Side-chain replacements in a minibinder against a hemerythrin-like protein

The target was a hemerythrin-like domain-containing protein from Phyllobacteriaceae.

Target sequence: MMKASLVLSDVVAIKNSIDQSLSEANERGLSHYPFWRRVLPIVSSNQIYQIEASELAPLMEAKANEIVYAATDMLMQHSVLIAALQSYSEKRGELKKIIKRHTATEDGVLTSGLTESEVAEMAPYEIELESLIKEVRSRLHPVQELAEKVTFGIGPAIQKHYGDNDFPVFVAAQIGQEAATES

Starting binder sequence: SLFQTSSTVRKLVAEKMEDSGGSDTVTIDSDDLKDLDWIEIPLGKDENGNHLYEVYYFDPSEQ

All structures and binding effects described here were computed, not measured in a laboratory.

1. Leu33→Phe/Trp38→Phe in the binder was predicted to be beneficial, and this variant became the reference. Loop residue 33 kept its backbone hydrogen bond to target Lys96, while strand residue 38 still lay against target Leu95, Lys96 and Ile99. A smaller ring evidently sufficed for that greasy patch, but these unchanged contacts did not explain the gain.

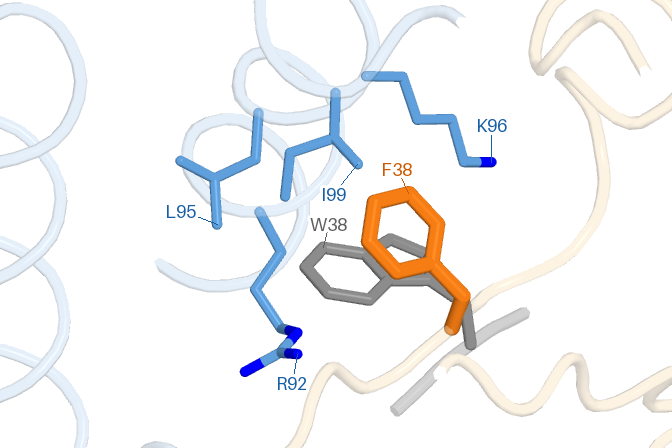
Trp38→Phe beside target Arg92, Leu95, Lys96 and Ile99, with the old side chain gray, the new one orange and target residues blue. Each close-up shows one of several predicted models, with close polar atoms joined by dashes; the discussion ignores those that don't recur across predictions.

2. Asp29→Glu/Ser30→Gly scored below the reference. The longer acid formed a salt bridge with target Arg101, but glycine gave up the serine's hydrogen bonds to the target backbone at Lys96, Ile99 and Lys100. That loss, or added loop flexibility, may have outweighed the bridge.

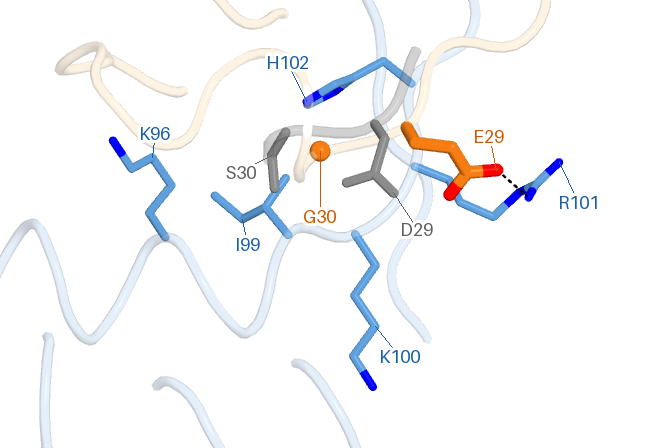
Asp29→Glu/Ser30→Gly near target Lys96, Ile99, Lys100 and Arg101.

3. Leu2→Val/Glu40→Arg/Tyr53→Lys was strongly disfavored by the calculation, which found no reliable bound arrangement. Binder Glu40 had paired with target Arg37 and Arg92, and Tyr53 had covered target Leu114 and Met122. Positive charges plausibly suited neither site, though the replacements could not be judged separately.

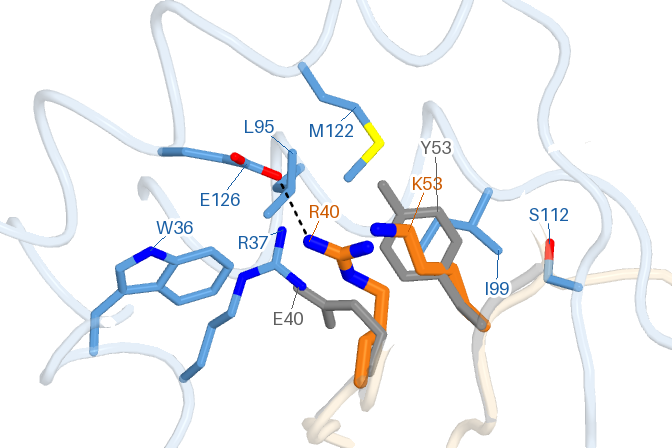
Glu40→Arg/Tyr53→Lys with target Trp36, Arg37, Ile99 and Met122.

4. Phe3→Ile/Leu36→Ile/Glu40→Gln was expected to hurt. Near the binder's N-terminus, Ile3 no longer reached target Leu30 and Leu40. Gln40 hydrogen-bonded to target Arg37 but, being uncharged, could not keep the salt bridges. Either loss could have mattered, whereas Ile36 preserved the backbone bond to target Lys96.

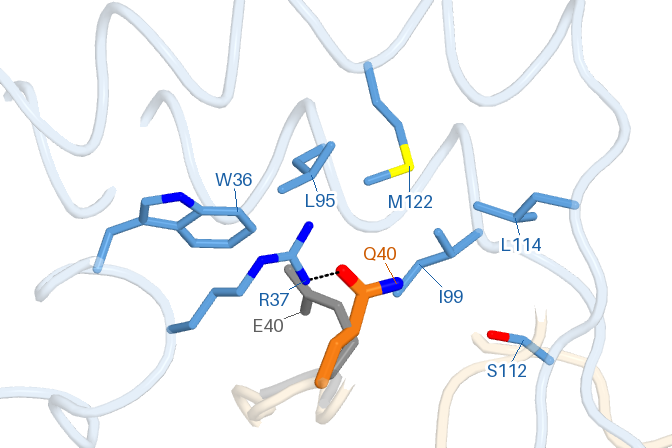
Glu40→Gln among target Trp36, Arg37, Leu95 and Ile99.

5. Ser30→Ala/Phe38→Tyr was predicted to be neutral, and the reference was retained. Alanine lost the serine's side-chain hydrogen bonds but touched target His102. Tyrosine left target Leu95 and added a hydrogen bond to the backbone of target Lys96. These gains and losses may have canceled.

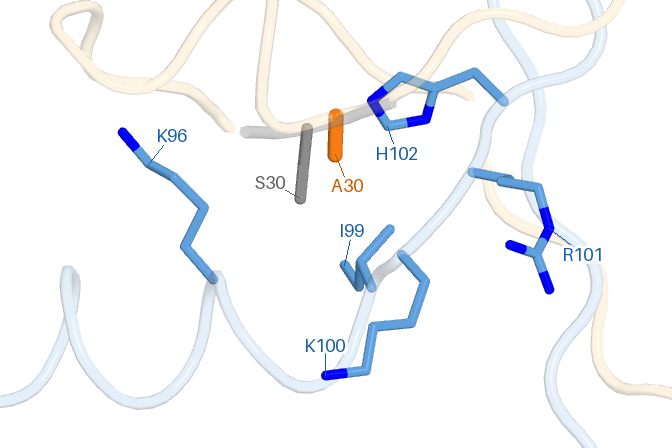
Ser30→Ala near target Lys96, Lys100 and His102.

6. For Glu40→Asn/Tyr53→Ser/Glu54→Leu, the predicted effect was negative. Asn40 held target Arg37 through hydrogen bonds alone, and Leu54 only grazed target Val109. Ser53 maintained strand pairing with target Ser112 but was too small to cover Leu114 and Met122. Lost charge pairing and lost nonpolar cover were both plausible costs.

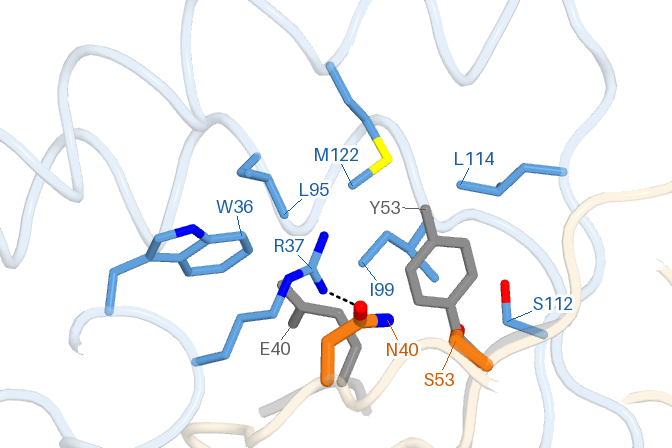
Glu40→Asn/Tyr53→Ser with target Arg37, Ser112, Leu114 and Met122.

7. Val13→Leu/Val26→Ile/Phe38→Tyr scored far below the reference. In the binder's helix, residue 13 shifted from target Ala104 to Gly108 and Leu110, while Ile26 kept its backbone pairing with Ala104. Since Tyr38 had appeared in a neutral variant, suspicion fell on the extra bulk at 13 and 26, which may have crowded this region.

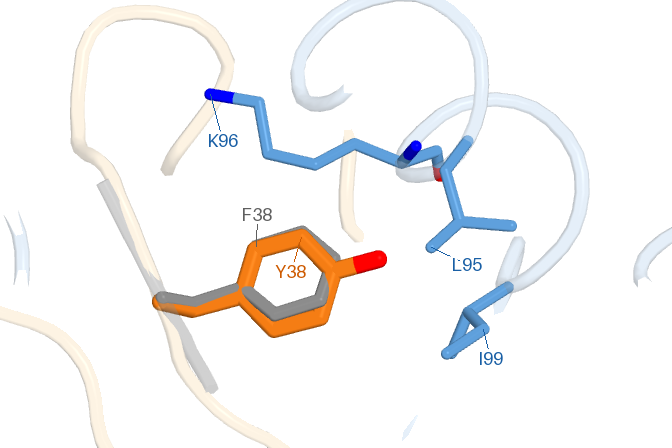
Phe38→Tyr against target Leu95, Lys96 and Ile99.

8. Leu2→Pro/Leu43→Val scored about level with the reference and was not kept. Proline abandoned the leucine's contacts with target Gln20, Glu24 and Leu40, and Val43 lost a marginal touch on target Thr111. The binder's second residue thus seemed to contribute less than its contacts suggested.

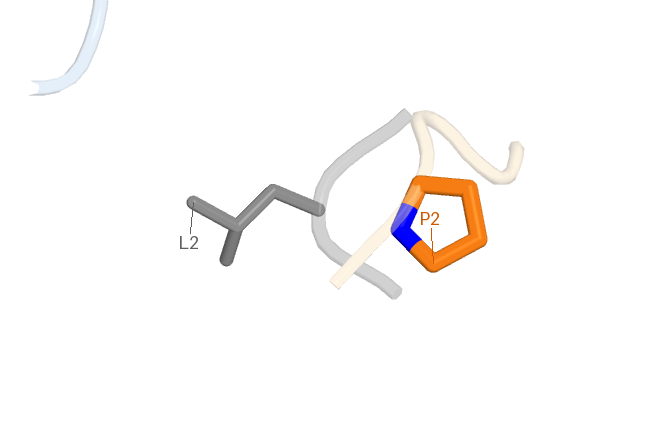
Leu2→Pro, with the old binder overlaid on the new pose and no target residue near enough to draw.

9. Val26→Glu/Lys34→Arg was predicted to be strongly deleterious. Both positions retained their backbone bonds, to target Ala104 and Lys96 respectively, so their direct contacts offered no explanation. Valine favors strands, and exchanging it for a charged residue may have unsettled the binder's first strand.

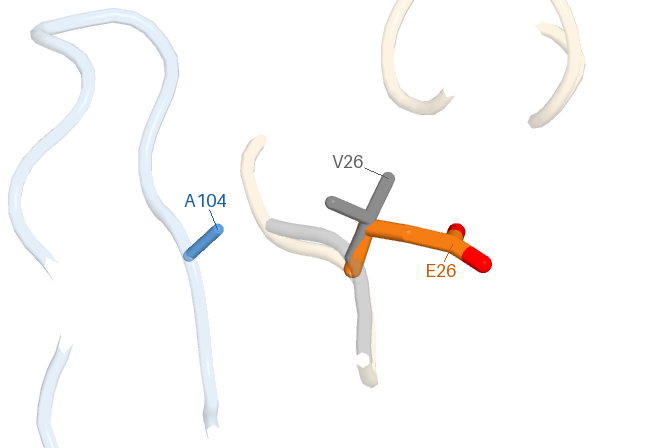
Val26→Glu beside target Ala104.

10. Leu2→Tyr/Ile28→Leu/Phe33→Gln was expected to hurt severely, and no dependable complex emerged. Binder Ile28 had paired with and rested against target His102, and Phe33 had bonded through its backbone to target Lys96. Losing a strand-favoring branch and a nonpolar ring may have disturbed this stretch, although Tyr2 could also have contributed.

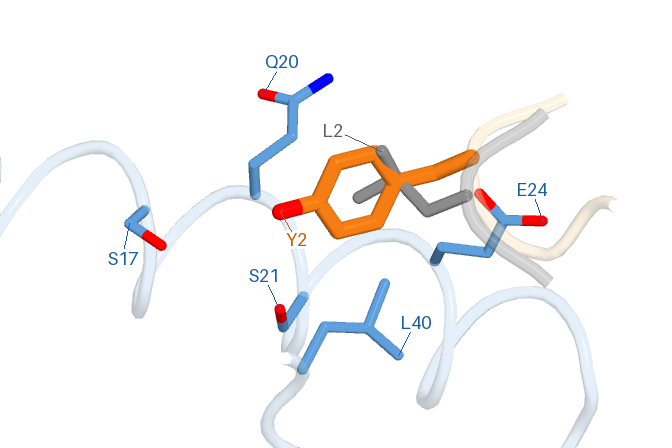
Leu2→Tyr near target Gln20, Ser21, Glu24 and Leu40.

11. The calculation strongly disfavored Val26→Tyr/Ile28→Asp/Pro42→Phe. The binder's first strand slipped along its partner: residue 26 paired with target His102 instead of Ala104, and residue 28 with Lys100 instead of His102. Phe42 also lost the proline's close fit against target Tyr33 and Arg37. The slip suggested that the original valine and isoleucine helped set the strand's register.

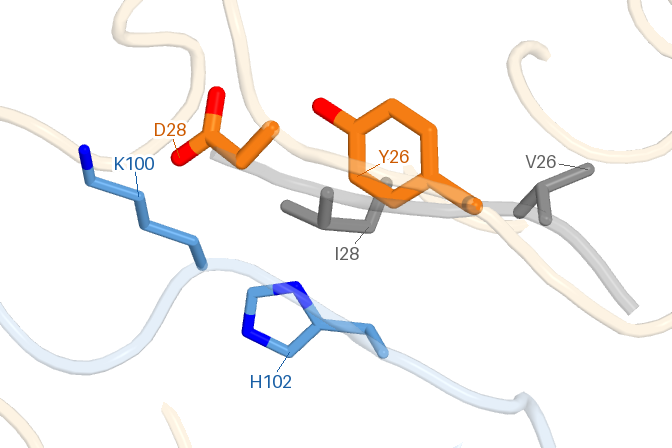
Val26→Tyr/Ile28→Asp with target Lys100 and His102, the old binder overlaid on the new pose.

12. Phe3→Leu/Glu40→Arg had a large negative predicted effect. Leu3 touched only target Arg28, whereas the ring had also reached Glu24, Ala25, Leu30 and Leu40. Arg40 left target Arg37 and Arg92, as like charges would, and paired with target Glu126. The new salt bridge apparently could not offset these losses.

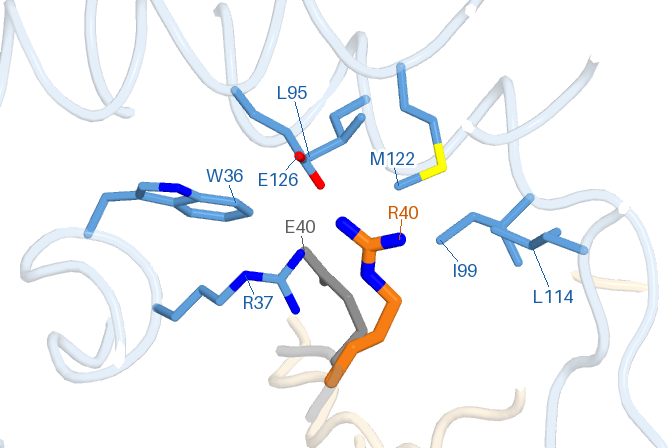
Glu40→Arg with target Arg37, Leu95, Ile99, Met122 and Glu126.

13. Ser30→Gln/Asn50→Ser was predicted to be deleterious. Glutamine lay along target Lys96 and Lys100 without reproducing the serine's side-chain hydrogen bonds, perhaps because it was too long. Binder Phe33 also lost its bond to Lys96, while Ser50 gained a contact with target Gly113.

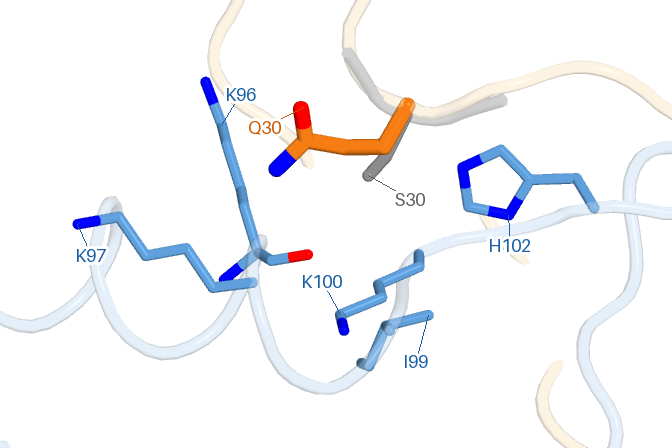
Ser30→Gln beside target Lys96, Ile99 and Lys100.

14. Phe3→Leu/Val9→Ile scored below the reference. Helix residue 9 only brushed target Leu110, before and after. Leu3 kept target Glu24 and Arg28 but lost Ala25, Leu30 and Leu40, making the missing ring the likelier cause.

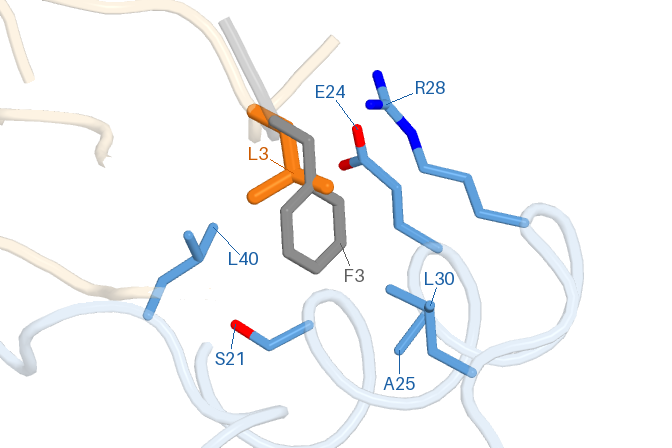
Phe3→Leu with target Glu24, Ala25, Arg28, Leu30 and Leu40.

15. Gln4→Glu/Met17→Arg was expected to help and became the new reference. Neither version of loop residue 4 made a lasting target contact. In the helix, methionine had leaned on target Thr105 and Glu106, whereas arginine hydrogen-bonded to the Thr105 backbone. A long, positive donor plausibly suited this acidic target loop, though its contribution was not isolated.

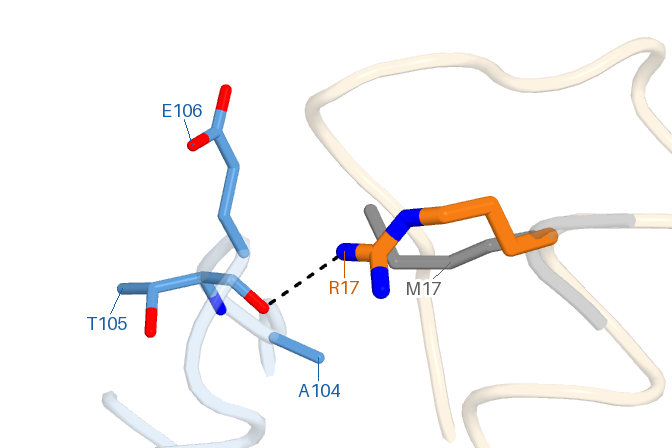
Met17→Arg near target Ala104, Thr105 and Glu106.

16. Asp37→Glu/His51→Tyr scored far below the updated reference. Loop residue 37 still touched target Pro41. Strand residue 51 kept target Leu114 and Val119 and added Glu116. Elsewhere, binder Glu54 lost a salt bridge with target Arg28, but the contacts did not readily explain so large a drop.

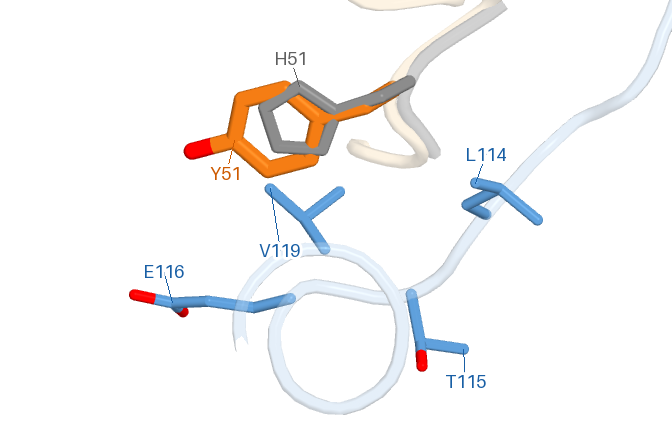
His51→Tyr with target Leu114, Glu116 and Val119.

17. Leu2→Ile/His51→Tyr/Glu54→Arg was favored by the calculation and became the reference. Ile2 preserved the leucine's contacts, and Tyr51 again reached target Glu116. Arg54 stayed against target Val109 but gave up the salt bridge to target Arg28, which now paired with binder Glu4. No single replacement could be credited, but the tolerance of Tyr51 here suggested that Glu37, or its combination with Tyr51, had harmed the previous variant.

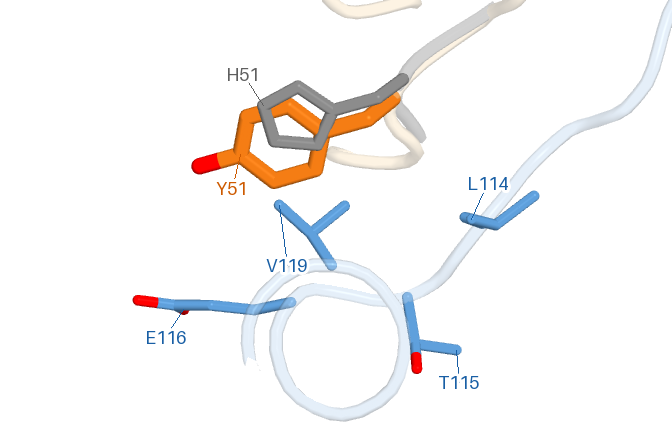
His51→Tyr beside target Leu114, Thr115, Glu116 and Val119.

18. Ala14→Glu/Ser30→Ala was expected to hurt and was not kept. Helix residue 14 made no stable target contact in either form. Ala30 touched target His102 but lost the hydroxyl's bond to target Lys96, as binder Phe33 lost its backbone bond to the same residue. Alanine had been tolerated alongside Tyr38, which supplied its own bond to Lys96; here that compensation was absent, although Glu14 might also have carried a cost.

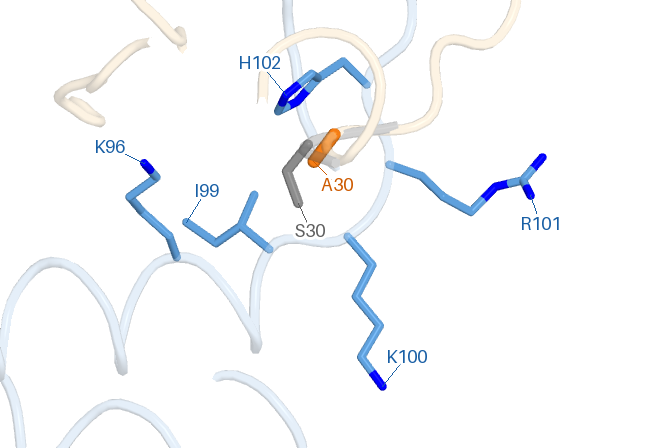
Ser30→Ala with target Lys96, Ile99, Lys100 and His102.

The best design was variant 17, which scored far above the start and had a confidently predicted interface. It carried Leu2→Ile/Gln4→Glu/Met17→Arg/Leu33→Phe/Trp38→Phe/His51→Tyr/Glu54→Arg.

Final binder sequence: SIFETSSTVRKLVAEKREDSGGSDTVTIDSDDFKDLDFIEIPLGKDENGNYLYRVYYFDPSEQ

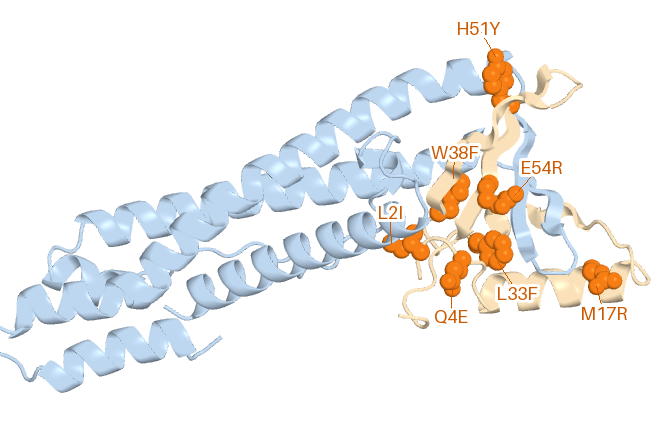
The final complex, with the target pale blue, the binder pale orange and side chains that differ from the start as orange spheres.

For this target, the predictions favored a binder that paired its backbone with two target strands: binder Val26 and Ile28 with target Ala104 and His102, and binder Tyr51, Tyr53 and Val55 with target Leu114, Ser112 and Leu110. Around that frame, they favored aromatic rings at binder position 3 near target Arg28 and Leu30, at 38 against Leu95 and Ile99, and at 53 over Leu114 and Met122. They also favored an acid at 40 facing target Arg37 and a small hydroxyl at 30 reaching the backbone around target Lys96. Glu4, Arg17 and Arg54 arrived in beneficial combinations, without individual proof.

The calculations argued against shrinking Phe3 or Tyr53, neutralizing or reversing the charge of Glu40, removing the Ser30 hydroxyl without compensation, and disturbing Val26 or Ile28, even conservatively. Because every variant combined replacements, these preferences remained inferences from recurring patterns.